The target was a nucleotidyltransferase domain-containing protein from the DPANN group of archaea. Its binding site combined exposed strands, acidic loops and helices bearing both hydrophobic and charged side chains.

Target sequence: MQSKLIAFAMDFTSFLIQKLKDKSAVRNIILFGSTARGEAEKESDVDIFIDVVKESSKLEEEIKKILENYYVSAKYKNYWKALGMENELNLTIGKLSRWKELESSIVSNGLLLFGKFKPIIKDGRHEVFFVWENVKPNSQRVLFNKQLFGYKQGEKFYQGLMQKFGGEKLGKGCIVVPLEHARIFQDLFKKYRLNVKMKKGLFY

Starting nanobody (VHH): QVQLVESGGALVQPGGSLRLSCAASGFTVSLHRMRWYRQAPGKEREWVAGMSNVRAKTSYEDSVKGRFTISRDDARNTVYLQMNSLKPEDTAVYYCNVFALRDYWGQGTQVTVSS

All structures and changes in binding were computed, not measured. Numbering is sequential along each chain and follows no antibody scheme. Residues belong to the binder unless identified as the target's.

Initially, CDR1 paired its backbone with the strand at target Leu91. CDR2 lay against target Tyr71 and the loop carrying Glu86 and Glu88, while CDR3 covered a hydrophobic patch around target Phe32, Phe49 and Trp99.

## Design 1

For R55Y with R102W, predicted binding was far lower than for the starting nanobody, which remained the working design. Tyr55 still rested against target Tyr71 but lost arginine's hydrogen bond to target Tyr76 and salt bridge to target Glu88. Trp102 extended the packing from target Leu102 to its neighbours Glu101 and Ser105. Removing charge beside the acidic loop may have been costly, although the edits were not separated.

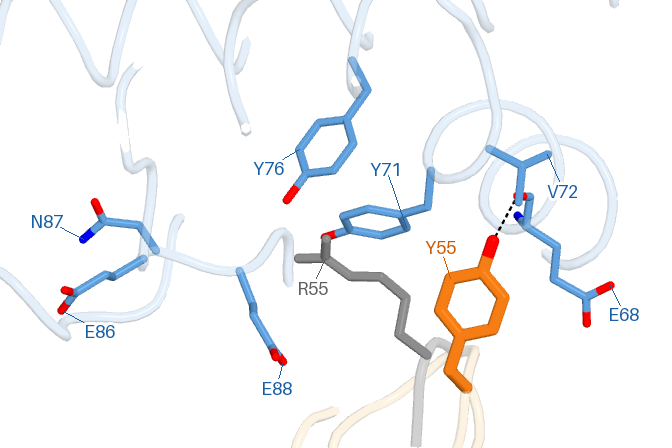
R55Y near target Tyr71, Tyr76 and Glu88, with the old side chain gray, the new one orange and target residues blue. Throughout, dashed lines are the polar contacts of just the one model drawn; the description keeps to bonds found in a majority of the models.

## Design 2

The L31I/Y104K variant was predicted to bind far less avidly than the working design and was dropped. Leu31 had nestled among target Lys64, Leu91 and Ile93, and Tyr104 had hydrogen-bonded to target Glu101. The variant could not be placed reliably, leaving its contacts unknown.

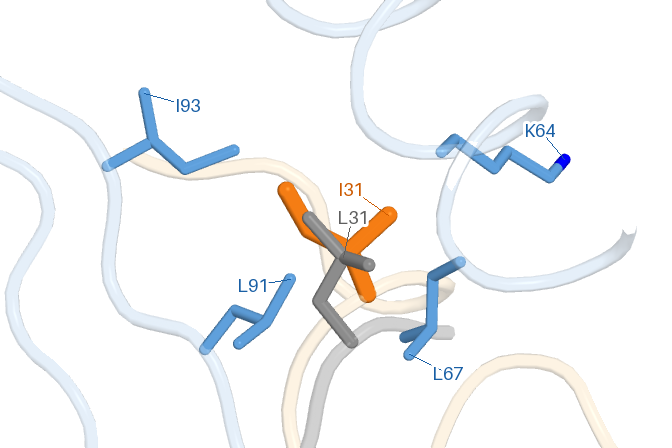
L31I near target Lys64, Leu91 and Ile93.

## Design 3

With T28H, H32F and L101I, the binder was expected to bind much less tightly, and none was kept. Thr28 had hydrogen-bonded to target Glu60, His32 had done so to target Leu91 and Thr92, and Leu101 had occupied the hydrophobic patch. No dependable bound structure emerged to explain the loss.

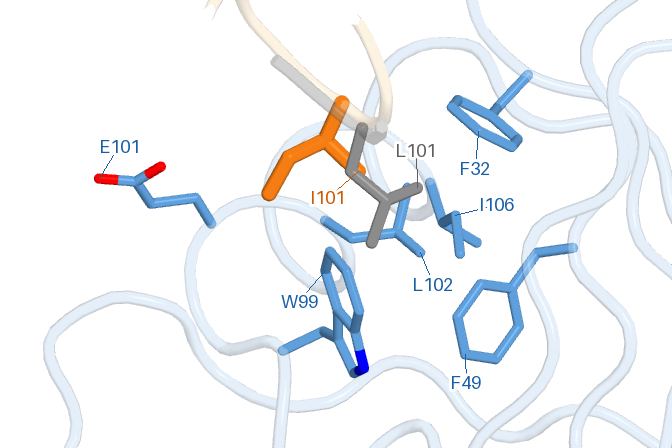
L101I near target Phe32, Phe49 and Leu102.

## Design 4

For R55N, predicted binding was lower, so arginine stayed. Asn55 touched target Tyr71 but no longer reached target Tyr76 or Glu88. Arg33 picked up a salt bridge to that glutamate without making good the loss, suggesting that position 55 benefited from a long, positive side chain.

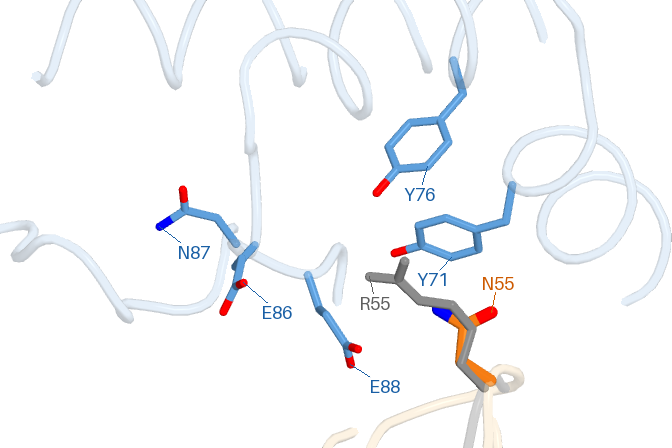
R55N near target Tyr71, Tyr76 and Glu88.

## Design 5

The S52T variant was predicted to bind more avidly and became the working design. Threonine, like serine, lay against target Glu88. New hydrogen bonds linked the Asn53 backbone to that glutamate and Arg55 to the backbone of target Glu86. The added methyl group may have settled CDR2 against the acidic loop.

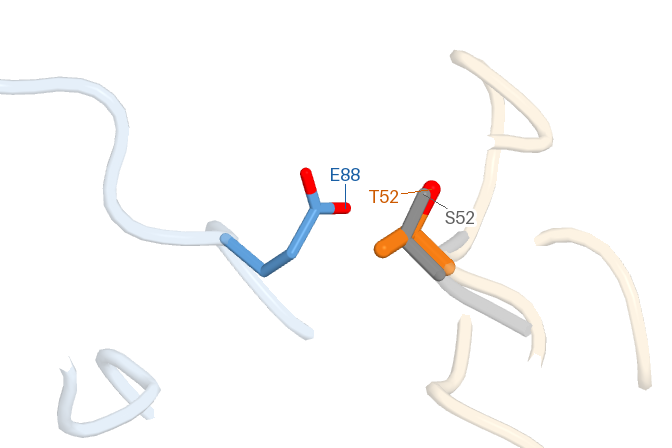
S52T beside target Glu88.

## Design 6

With G26D, L31F and F99Y, the binder was modelled to bind less tightly, and the edits were discarded. Position 26 remained peripheral. Phe31 added contacts with target Glu60 and Ile63, but neighbouring Ser30 and Arg33 lost hydrogen bonds, perhaps because the ring displaced CDR1. Tyr99 left target Phe32 and only grazed target Asp47.

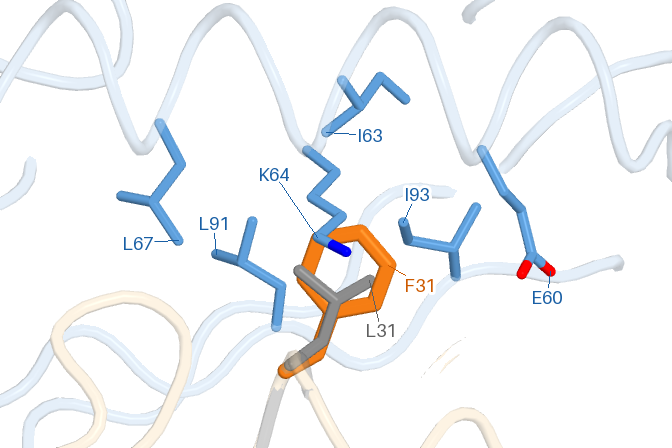
L31F near target Glu60, Ile63, Lys64 and Leu91.

## Design 7

For H32L with K57R, predicted binding was higher, and both were carried forward. Leu32 exchanged histidine's hydrogen bonds to the strand for packing against target Asn90 and Leu91. Arg57 kept lysine's salt bridge to target Glu86 and also reached target Glu88, plausibly through its broader charged group. Either edit could have supplied the gain.

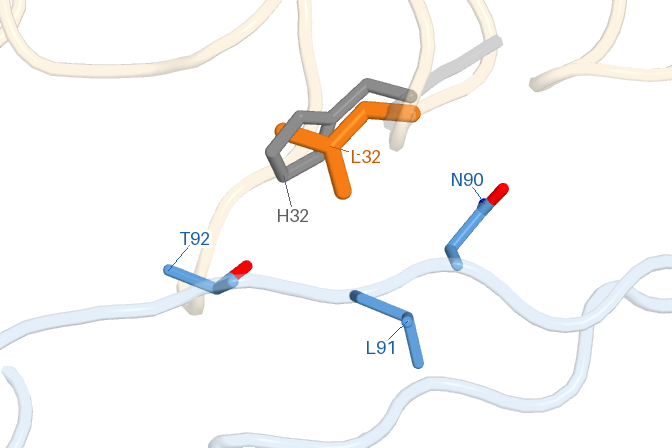
H32L near target Asn90, Leu91 and Thr92.

## Design 8

The N53G/A100V/L101F variant was expected to bind more avidly and replaced the working design. Gly53 gave up asparagine's hydrogen bonds. Val100 touched target Thr92 as well as Trp99, and Phe101 took over leucine's contacts with target Phe32, Phe49, Leu102 and Ile106. Fuller hydrophobic packing may have helped, as may glycine's backbone freedom.

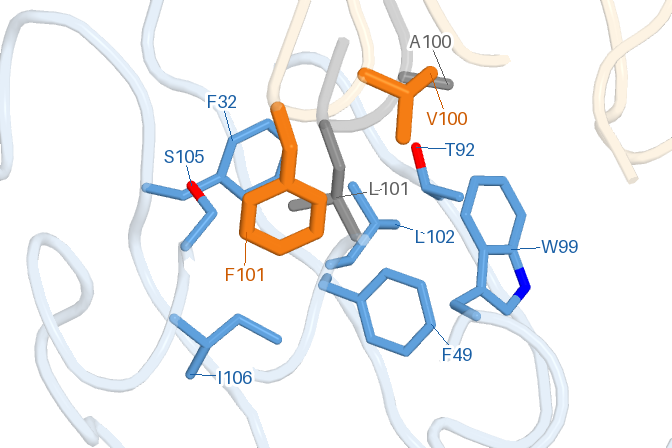
L101F and A100V near target Phe32, Phe49, Thr92 and Trp99.

## Design 9

With R55G and F101S, the binder was predicted to bind far less tightly, and neither was retained. Gly55 lost all of arginine's contacts with the target's tyrosines and acidic loop. Ser101 touched only target Leu102. The loss at position 55 echoed R55N, although this pairing could not apportion the effect.

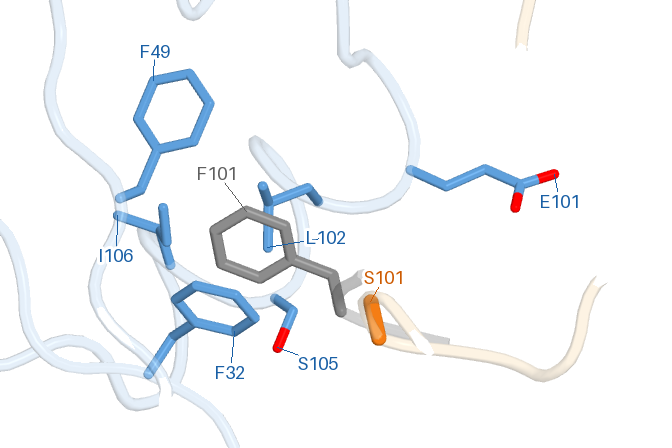
F101S near target Phe32, Phe49 and Leu102.

## Design 10

For S30N, L32F and Y104V, computed binding was much lower, leaving the working design unchanged. Asn30 lost the hydrogen bond to target Lys64, and Val104 that to target Glu101. Phe32 covered more of the strand, but the Arg33 backbone lost its bond to target Asn90. Broader packing apparently did not offset the missing polar interactions.

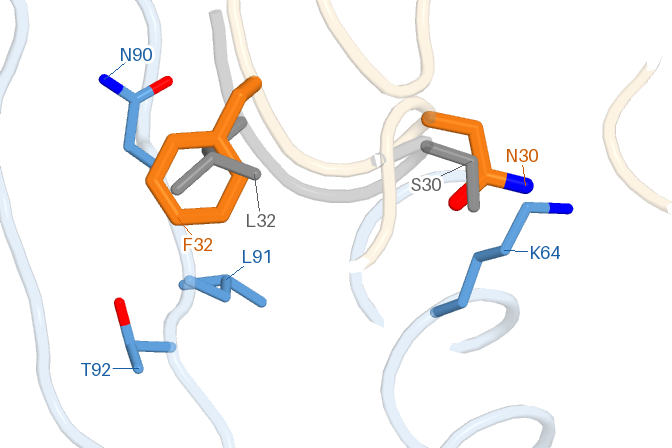
L32F and S30N near target Lys64, Asn90 and Thr92.

## Design 11

The T28I/T52I/F101K variant was predicted to bind far less avidly and was set aside. Ile28 could not hydrogen-bond to target Glu60, while Ile52 still met target Glu88. Lys101 left the target's phenylalanines for its Glu101 and Ser105, consistent with a charge avoiding a nonpolar surface. Ser30 and Arg33 also lost hydrogen bonds, so no single cause stood out.

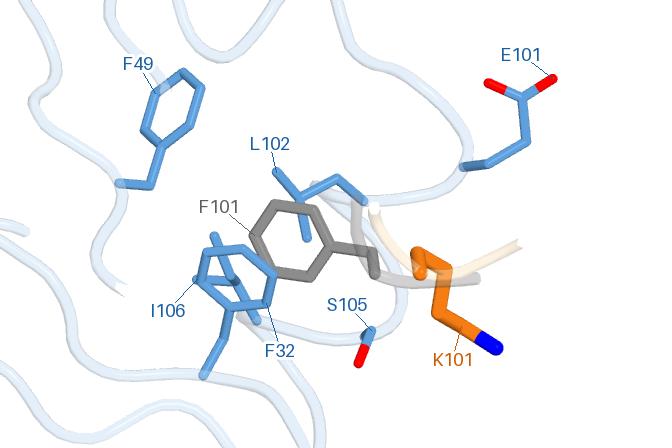
F101K near target Phe32, Phe49, Glu101 and Ser105.

## Design 12

With F101S alone, the binder was expected to bind about as tightly, and Phe101 stayed. Serine lost target Phe49 and Ile106, but Val100 reached target Phe32 and Arg102 formed a salt bridge with target Glu101, possibly compensating. This tolerance implicated R55G, alone or in combination, in the loss in design 9.

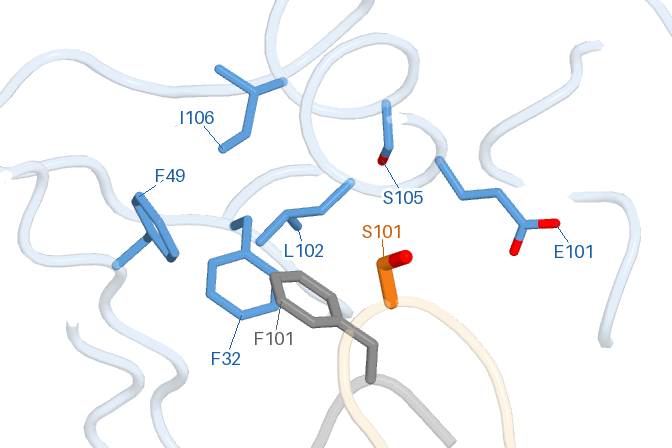
F101S near target Phe32, Glu101 and Leu102.

## Design 13

For R55P with F101L, predicted binding was far lower, and both were rejected. Pro55 touched target Tyr71 but lacked arginine's polar interactions. Leu101 kept target Phe32 and Leu102 while losing target Phe49 and Ile106. Since position 101 had tolerated even serine, the rigid, uncharged proline was the likelier cause.

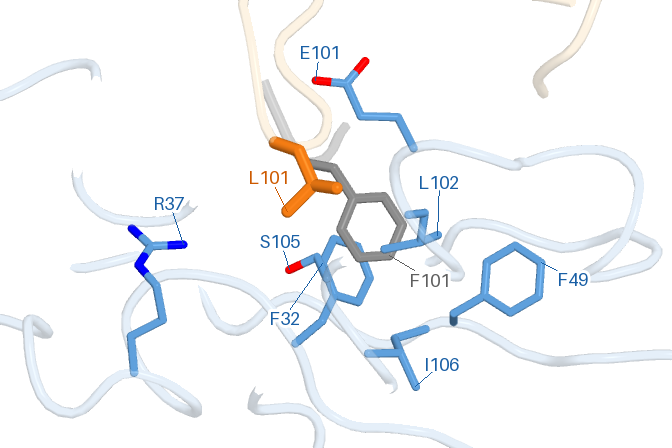
F101L near target Phe32, Leu102 and Ser105.

## Design 14

The F99R/Y104N variant was predicted to bind about as well as the working design and was not adopted. Arg99 lost the packing against target Phe32, Gly33 and Asp47, and Asn104 lost the hydrogen bond to target Glu101. Those contacts may have been dispensable, or balanced by a new salt bridge from Arg102 to the same glutamate.

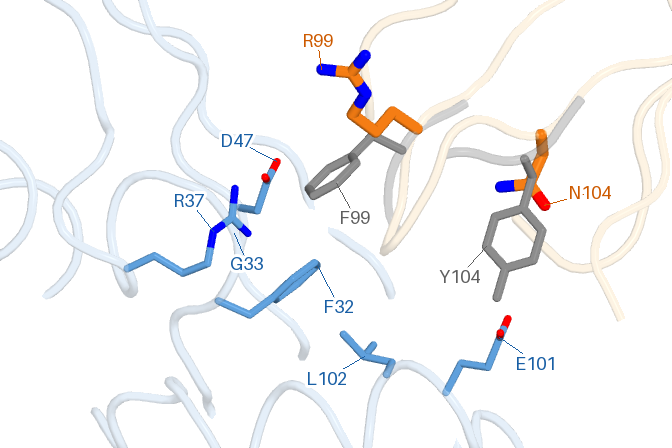
F99R and Y104N near target Phe32, Asp47 and Glu101.

## Design 15

With F99Y, the binder was modelled to bind about as tightly, so Phe99 remained. Tyrosine preserved the ring's contacts and added a hydrogen bond to target Arg37, which perhaps merely replaced one to water. The loss in design 6 therefore probably involved G26D or L31F.

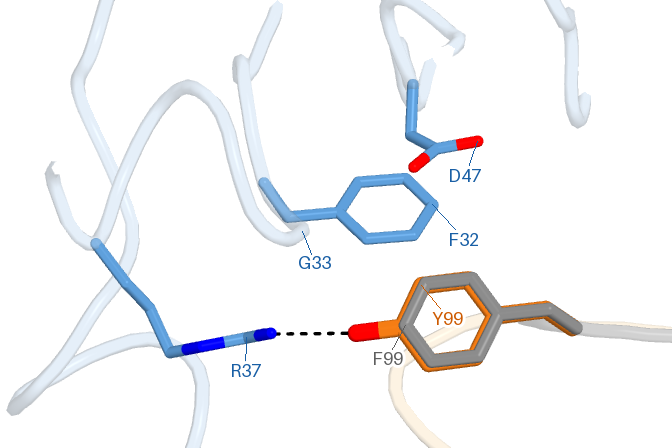
F99Y near target Phe32, Arg37 and Asp47.

## Design 16

For S30R, L31V and R33L, predicted binding was much lower, and the edits were abandoned. No reliable binding orientation was obtained. Judging from the earlier structure, Arg30 would bring like charge near target Lys64, Val31 would shorten a hydrophobic anchor, and Leu33 would forfeit the salt bridge to target Asp45.

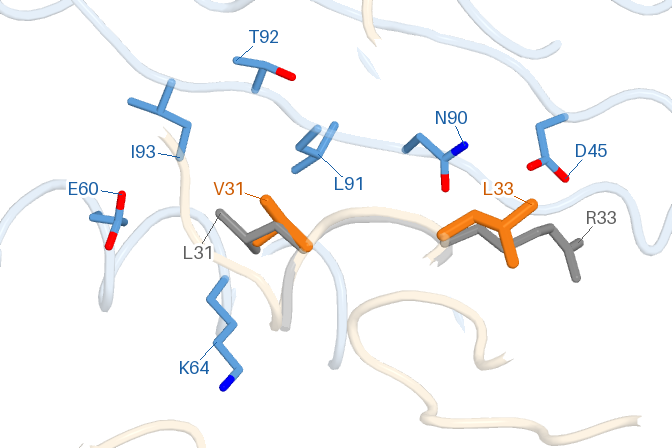
L31V and R33L, laid onto the earlier design's pose, near target Asp45, Lys64 and Leu91.

## Design 17

The V100I variant was expected to bind about as well as the working design, which kept valine. Both side chains lay against target Thr92 and Trp99, so the extra carbon seemingly found nothing further to engage.

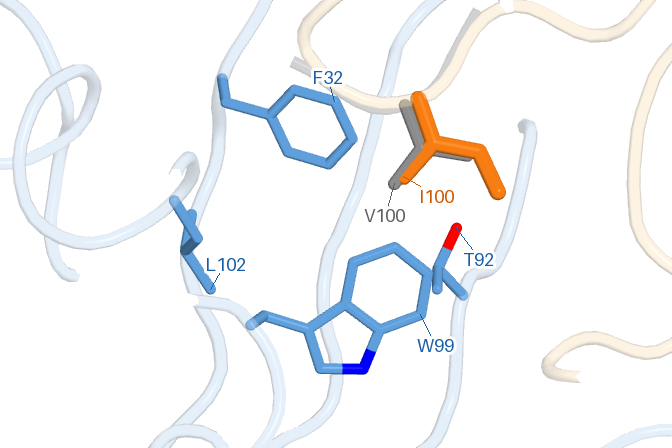
V100I near target Thr92 and Trp99.

## Final design and target preferences

Design 8 was the best overall, carrying H32L, S52T, N53G, K57R, A100V and L101F. It was predicted to bind far better than the starting nanobody, and its interface was modelled with confidence.

Final sequence: QVQLVESGGALVQPGGSLRLSCAASGFTVSLLRMRWYRQAPGKEREWVAGMTGVRARTSYEDSVKGRFTISRDDARNTVYLQMNSLKPEDTAVYYCNVFVFRDYWGQGTQVTVSS

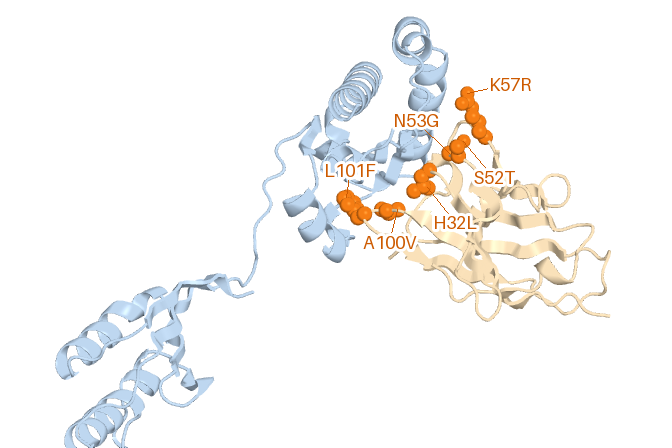
The final complex, with the target pale blue, the binder pale orange and side chains that differ from the start as orange spheres.

The predictions favored positive side chains facing the acidic loops: Arg55 at target Glu88, Arg57 at target Glu86, and Arg33 and Arg35 at target Asp45. Evidence was strongest for Arg55, which also engaged the target's Tyr71 and Tyr76. Nearby, threonine was preferred to serine at position 52, and the unedited Val54 provided hydrophobic contact with the helix.

In CDR1, the favored designs held Leu31 against the target strand, with small hydroxyl side chains at positions 28 and 30 and leucine at 32, although these preferences came only from combined edits. CDR3 was more permissive. Val100 and Phe101 suited the hydrophobic patch, but positions 99, 100, 101 and 104 all accepted some replacement.

The predictions argued chiefly against replacing Arg55, since every variant lacking it fared worse. More tentatively, they argued against reshaping Leu31, removing the surrounding polar contacts at positions 28, 30 and 33, or placing lysine at position 101.